Researcher: The target is the lipopolysaccharide export system protein LptA, from a Gammaproteobacteria bacterium.

Target sequence: MQRLTDIKTGLLLACWLLAAPAPSADEGQREPVTIEADSAVFDERQGQSTYTGHVVITQGGMQVRADEVTVYIEGEALKRIVARGEPVRFRQRREGEKEILGEARRLDYRADDEHLLLQDQAWLTQGGNRFSGQRIEYDMRQERVRAAQGKDGGQRVRVTIQPKSKSSPPVGE

Starting 78-residue minibinder: MYRALIRIPYAPESEAALDAFFAEQRDYYKRTYGVDIRAEDDPEGDGGSRIFFLRQKEPNLAQLAQDFLMQLRRVVRQ

The predicted pose of the binder on its target:
């Protein structure tokens, strides 16, 4: 019974005979990335793609809206997304977690370390807390926000804390 | 209306294959997705480059253009 039904198992046996994982289809896989725009230009000589007009990037619970987006690809791997708009809008929703909303005139996403940078008239909210400044960094892996002013001049850092959360059931409880 | 442009260089040896590929895929994209595709020689091309213009009513054109480009890459490398 093992032999003839083991063609697939033969593959798996070669991989797990020693409890070693073999090829994995889902390691690090993300939801598909979808980009919509009024127009797109793919220039193979330069290895980059530019999307213009009501650009919407969606991946799972993440969405970016912008006027223009440049996508940098090396080989077949996404490396970087640069977006511009007045404003660029960012949203991230995770089940059971606080929503992240942000705006800036420029957004720079680096795929390798999942680092998001919002620049120029930037603000971001995380669970009711609001951060604003010339530069806001968001580490998507650690869900940490850092805001900074530009070197000289530029928008000062401002943080607004929302004091109330589910502090109370006023209804007789 | 949505639009896409693909600029892609090709070796002279690939031109016939590229032409045959485009002739077949143009009709397929039109019937299957409602995408219109035109092709012109790239005037900025230096020794072989072509521009494809795509347009469609649906907002997923950028994705369909990406799929078309992936196939083009295979043809021009042969």
């Amino acid at each position: 019974m093992q032999r003839l039904t083991d063609i697939k198992t033969g593959l798996l046996l070669a991989c797990w005979l020693l409890a070693a994982p073999a090829p994995s289809a889902d390691e690090g896989q993300r939801e598909p990335v979808t980009i919509e725009a009024d127009s797109a230009v793919f220039d193979e000589r330069q290895g980059q793609s530019t999307y213009t007009g009501h650009v919407v990037i969606t991946q799972g619970g993440m969405q970016v809206r912008a006027d223009e987006v440049t996508v940098y690809i090396e080989g077949e791997a996404l490396k970087r997304i640069v977006a511009r708009g007045e404003p660029v809008r960012f949203r991230q929703r995770r089940e059971g977690e606080k929503e992240i909303l942000g705006e800036a005139r420029r957004l720079d996403y680096r795929a390798d370390d999942e680092h998001l940078l919002l620049q120029d008239q930037a603000w971001l909210t995380q669970g009711g807390n609001r951060f604003s400044g010339q530069r806001i960094e968001y580490d998507m892996r650690q869900e940490r926000v850092r805001a900074a002013q530009g070197k000289d001049g530029g928008q000062r850092v401002r943080v607004t804390i929302q004091p109330k959360s589910k502090s109370s059931p006023p209804v007789g409880e | 209306m949505y639009r896409a442009l693909i600029r892609i260089p090709y070796a002279p040896e690939s031109e016939a294959a590229l032409d045959a590929f485009f002739a077949e895929q143009r009709d397929y994209y039109k019937r299957t997705y409602g995408v219109d595709i035109r092709a012109e020689d790239d005037p900025e091309g230096d020794g072989g480059s072509r521009i494809f213009f795509l347009r469609q009513k649906e907002p997923n054109l950028a994705q369909l253009a990406q799929d078309f480009l992936m196939q083009l890459r295979r043809v021009v490398r042969q």

Modeller: Every structure and every effect on binding here is computed rather than measured.

Researcher: Does swapping in R3S and L69Y weaken or strengthen predicted binding?

Modeller: It strengthens it, and this candidate becomes the template for further swaps. In the binder's second helix, Y69 lies against the target's F42 and E44 as leucine did, but adds a hydrogen bond to E44. The binder's R77 also gains a salt bridge to E44. In the first strand, S3 keeps arginine's backbone hydrogen bonds to the target's D38 and A40. Tyrosine plausibly suits this mixed aromatic and acidic patch, though either swap could contribute.

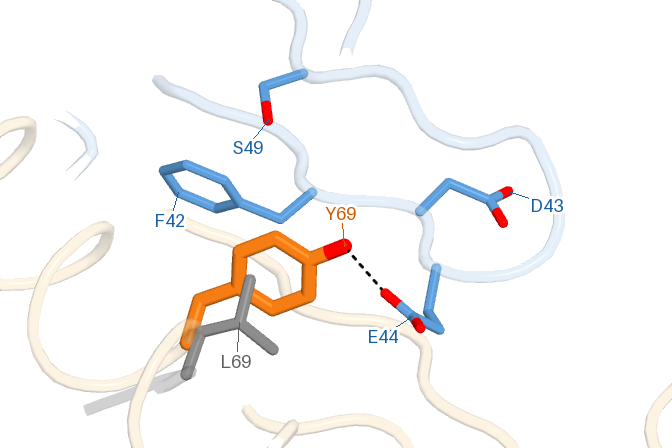
L69Y near the target's F42 and E44, with the old side chain gray, the new one orange and target residues blue. Dashes in these pictures mark polar contacts in a single prediction; the text goes by what most predictions agree on, which may be fewer bonds.

Researcher: How do I6E and A65L affect the modelled bound state?

Modeller: It is greatly destabilised, with no reliable placement for the binder. I6 in the strand and A65 in the helix both touched the target's F42. A charge beside that ring may be unfavourable, or leucine may crowd it.

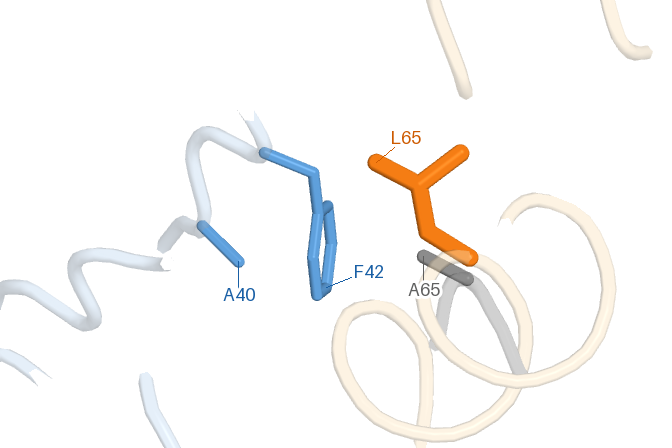
A65L laid onto the earlier pose, beside the target's A40 and F42.

Researcher: Do Y2H and Y69T disrupt the predicted association?

Modeller: Yes, severely. The binder shifts, and H2 trades tyrosine's contact with the target's D38 for a hydrogen bond to its A37 backbone. T69 still touches the target's E44, but loses that hydrogen bond and the F42 contact, and R77's salt bridge goes too. Threonine may be too short to span both residues, though its effect isn't isolated.

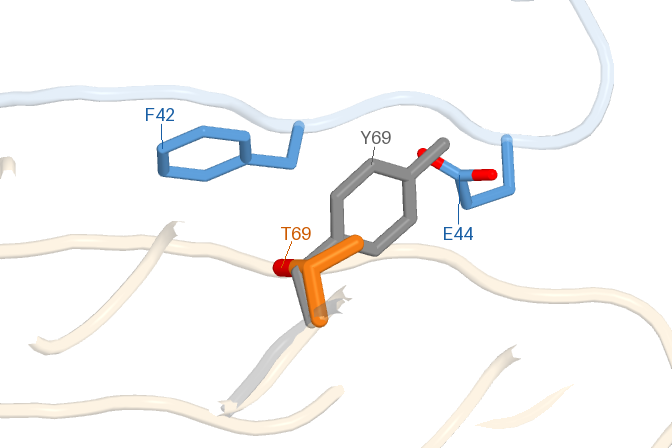
Y69T by the target's F42 and E44, with the old binder laid onto the new pose.

Researcher: Good or bad for predicted binding: L5Y with I6K?

Modeller: Very bad; no dependable complex emerges. L5 rested on the target's V41 and made backbone hydrogen bonds to its A40 and F42, while I6 lay against F42. Either extra bulk or a charge could upset this strand pairing.

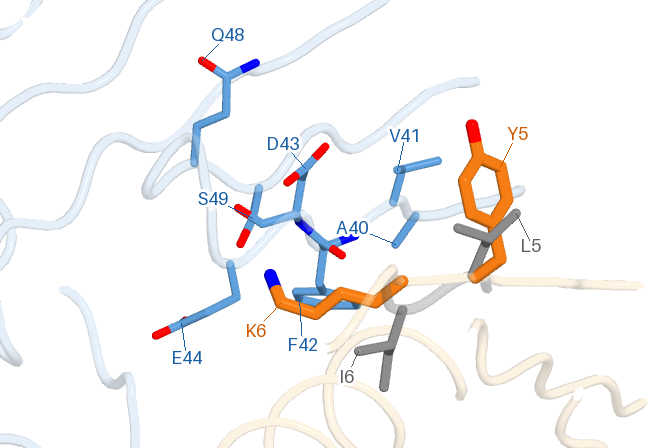
L5Y and I6K laid onto the earlier pose, near the target's A40, V41 and F42.

Researcher: With Y69N, is the binder predicted to become less sticky?

Modeller: Yes, less sticky. Asparagine still touches the target's F42 and E44 and hydrogen-bonds to E44, although R77 loses its salt bridge there. I infer that the hydrogen bond alone isn't enough, and that tyrosine's broad ring also matters.

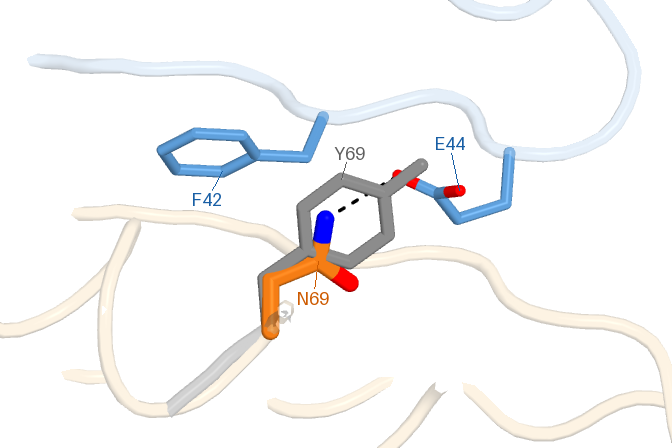
Y69N by the target's F42 and E44, with the old binder laid onto the new pose.

Researcher: What is the expected effect of A62V?

Modeller: It is expected to enhance binding, and the candidate becomes the template. In the second helix, alanine reached only the target's Y51. With the binder repositioned, valine also meets the target's A37, S39 and A40. Its two extra methyl groups seem to fill a small hollow, outweighing the loss of the binder's A65 contact with F42 and its R77 bridge to E44.

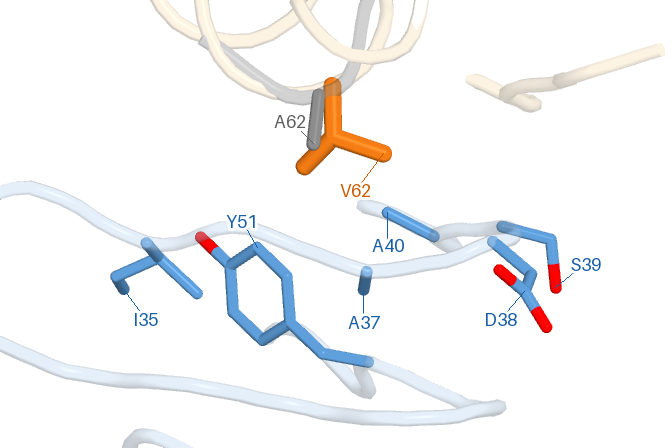
A62V among the target's A37, S39, A40 and Y51, with the old binder laid onto the new pose.

Researcher: Do I8D, V62P and Y69F together weaken or strengthen predicted binding?

Modeller: They weaken it greatly. D8 puts a negative charge beside the target's E44, where isoleucine had rested. P62 keeps only the target's Y51 of valine's partners, and proline can strain a helix. F69 retains tyrosine's packing but lacks the hydroxyl for bonding to E44. The binder shifts, and any of the three could be responsible.

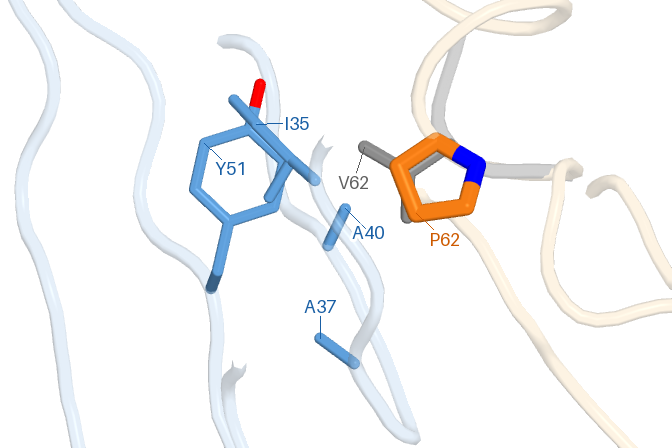
V62P near the target's A37, A40 and Y51, with the old binder laid onto the new pose.

Researcher: How would you characterise the impact of Q66H on the modelled bound state?

Modeller: It is essentially unaltered. Histidine leans on the target's F42 from the second helix just as glutamine did, so the two seem interchangeable here. The template keeps Q66.

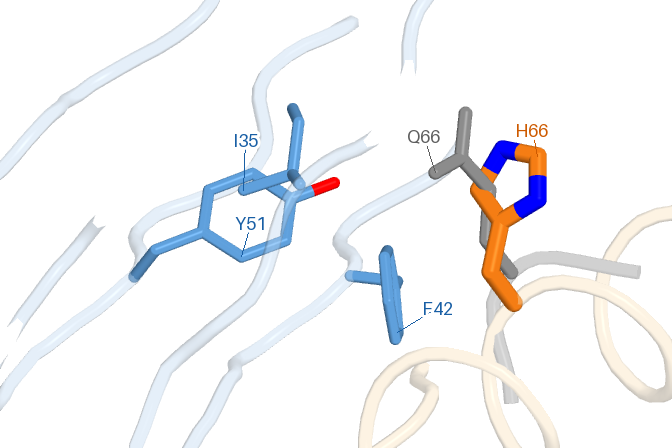
Q66H near the target's F42 and Y51.

Researcher: Does R73E disrupt the predicted association?

Modeller: Yes, severely. From the second helix, R73 formed salt bridges with the target's E44 and E76 and a hydrogen bond to its G75 backbone. Glutamate loses them all and sits near E44's like charge. The binder moves, and a new hydrogen bond from its Q66 to the target's Y51 doesn't compensate. This acidic patch appears to need a positive partner.

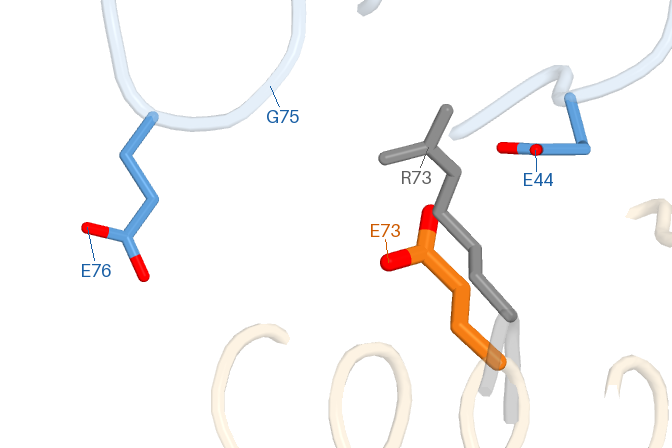
R73E beside the target's E44, G75 and E76.

Researcher: Good or bad for predicted binding: S3G, I6M and N60I?

Modeller: Bad. G3 keeps the backbone bonds to the target's D38 and A40, M6 still meets its F42, and loop position 60 has no lasting target contact either way. The shifted binder even adds contacts, so these don't explain the decline. Glycine might make the strand too flexible.

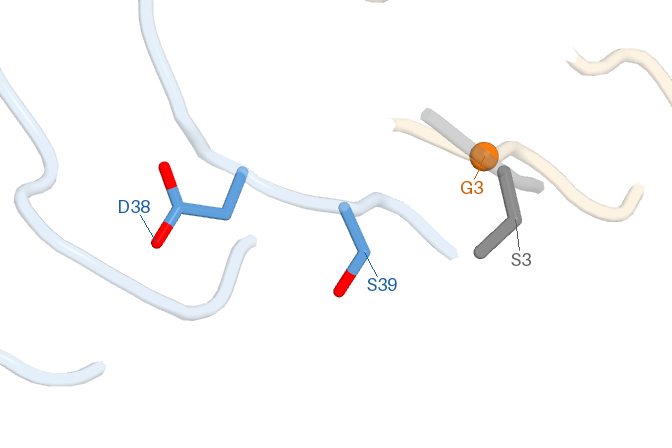
S3G beside the target's D38 and S39.

Researcher: Do V62K and A65I make the modelled binder less sticky?

Modeller: Yes, much less. K62 loses all of valine's steady contacts, while I65 only grazes the target's F42, as alanine did. The binder shifts, its Q66 leaves F42, and its R73 loses the bond to the target's G75, although R77 regains its bridge. Lysine is probably too long and charged for valine's hollow, but isoleucine may contribute.

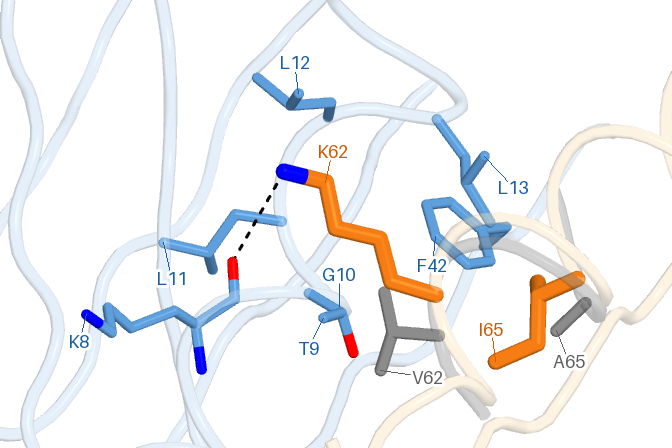
V62K and A65I with the target's K8 to L13 and F42, the old binder laid onto the new pose.

Researcher: In short, what is expected from L5P?

Modeller: It is expected to diminish binding sharply. Proline still touches the target's V41 and keeps the backbone bond to its F42, but loses the one to A40, consistent with having no backbone NH to donate. As the binder shifts, its S3 also loses both bonds to the target's D38 and A40, so that end of the strand pairing comes undone.

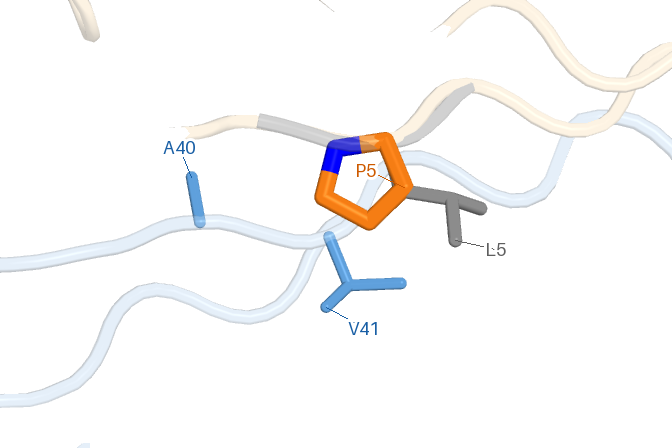
L5P by the target's A40 and V41, with the old binder laid onto the new pose.

Researcher: Do Y2M and Q66L weaken or strengthen predicted binding?

Modeller: They weaken it. M2 retains tyrosine's contact with the target's D38, and L66 retains glutamine's with F42. The binder shifts, and its Q63 gains a hydrogen bond to the target's I35 backbone. The contacts offer no clear cause.

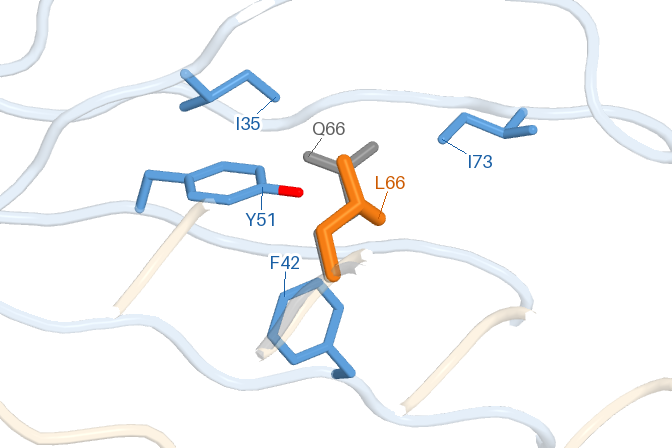
Q66L near the target's F42 and Y51, with the old binder laid onto the new pose.

Researcher: What does A4Y do to the modelled bound state?

Modeller: It greatly destabilises it, leaving no trustworthy arrangement. The binder's A4 sat against the target's A40, between two strand residues that make backbone bonds. There is probably no room for a ring while the strands stay paired.

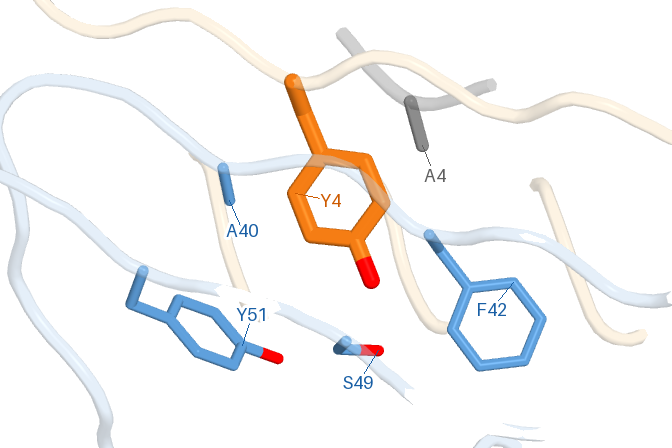
A4Y near the target's A40, F42 and Y51.

Researcher: Do L5E, G48L and Q63R disrupt the predicted association?

Modeller: No, they promote it, and this candidate becomes the template. E5 preserves leucine's backbone bonds to the target's A40 and F42 and its contact with V41. Loop position 48 has no steady target contact before or after, and R63 gives up glutamine's faint touches around the target's I35. The binder shifts, but the contacts don't explain the gain or single out a swap.

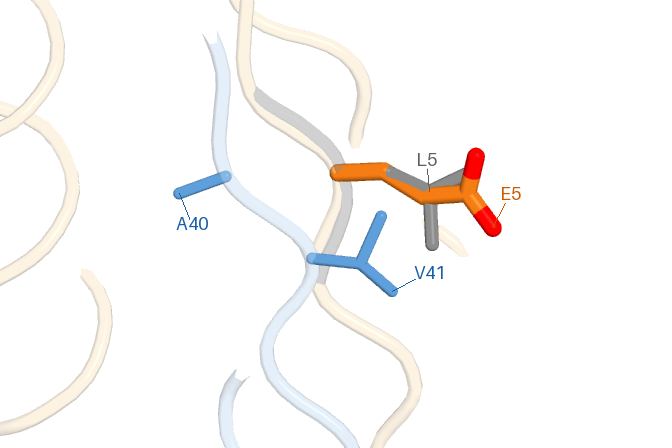
L5E by the target's A40 and V41, with the old binder laid onto the new pose.

Researcher: Good or bad for predicted binding: V62Y?

Modeller: Very bad; the binder has no convincing placement. Valine nestled among the target's A37, S39, A40 and Y51. Since it improved on alanine, I infer a space that rewards a little bulk but cannot hold tyrosine.

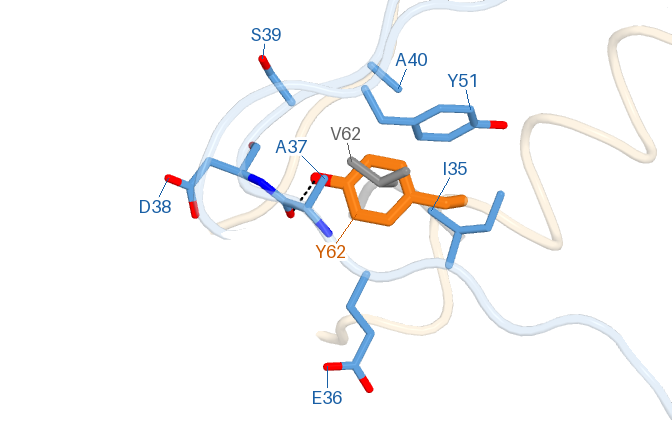
V62Y among the target's A37, S39, A40 and Y51.

Researcher: With T32R and Q66H, is the binder predicted to be less sticky?

Modeller: No, about equally sticky, so the template stands. Position 32, in the first helix, makes no regular target contact with either side chain, and H66 again takes over glutamine's contact with the target's F42. The binder's R7 gains a contact with the target's D43, while its P9 loses one with R45.

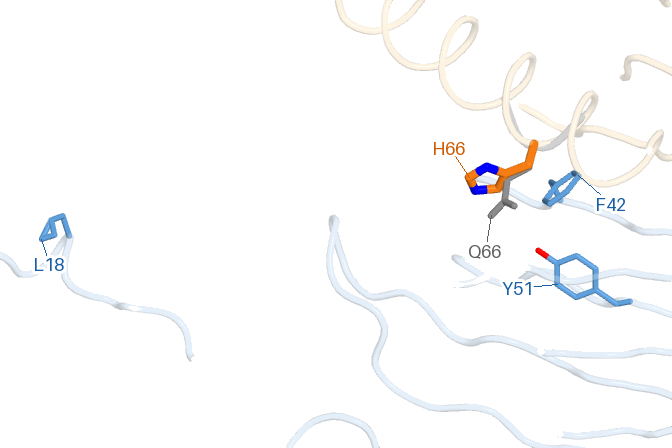
Q66H near the target's L18, F42 and Y51.

Researcher: What is the expected effect of A4E with Y69M?

Modeller: They are expected to diminish binding greatly, with no reliable complex. A4 only brushed the target's A40 and F42, and glutamate brings bulk and charge to that apparently tight spot. Methionine lacks the ring and hydroxyl that Y69 offered the target's F42 and E44. Their effects can't be separated.

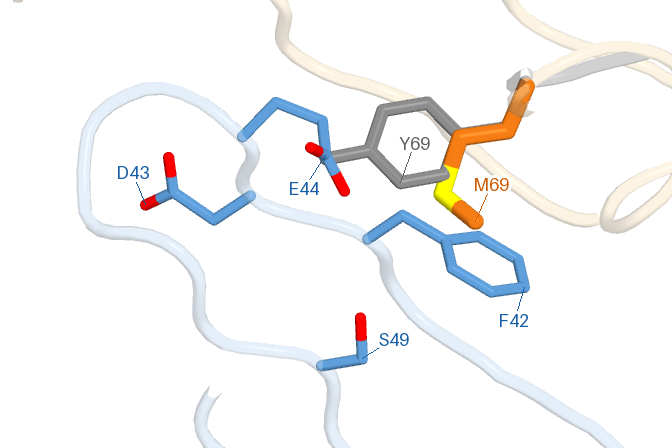
Y69M near the target's F42 and E44.

Researcher: Which design comes out best overall?

Modeller: The template carrying R3S, L5E, G48L, A62V, Q63R and L69Y. It is predicted to bind far better than the start, with a confidently modelled interface.

Its sequence: MYSAEIRIPYAPESEAALDAFFAEQRDYYKRTYGVDIRAEDDPEGDGLSRIFFLRQKEPNLVRLAQDFYMQLRRVVRQ

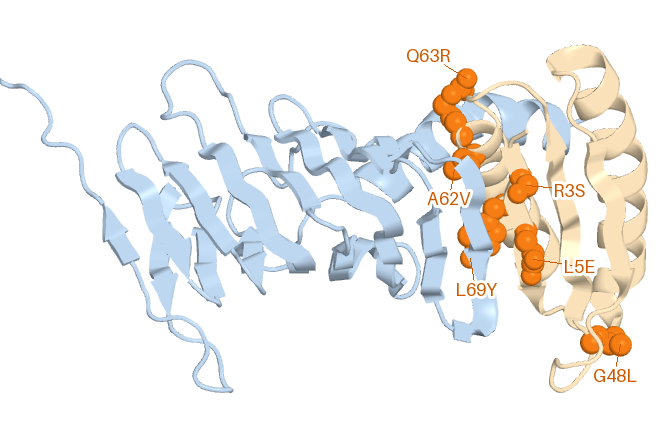
The whole final complex, with the target pale blue, the binder pale orange and side chains that differ from the start as orange spheres.

Researcher: What does this target want from a binder?

Modeller: The predictions favor a strand paired with the target's D38 to E44 through the backbones of binder positions 3, 5 and 7. Side chains can vary at 3 and 5, but proline at 5 breaks the pairing. Keeping alanine at 4 is favored, as is isoleucine at 6 and 8 against the target's F42 and E44, though those isoleucines are never swapped alone.

On the helix, they favor a compact hydrophobic valine at 62 near the target's Y51, glutamine or histidine at 66 against F42, and tyrosine at 69 to cover F42 and hydrogen-bond to E44. Arginine at 73 pairs with the target's E44 and E76, joined by R77 in the final design. They argue against large rings at 4 or 62, a small polar replacement at 69, and negative charge facing that acidic patch.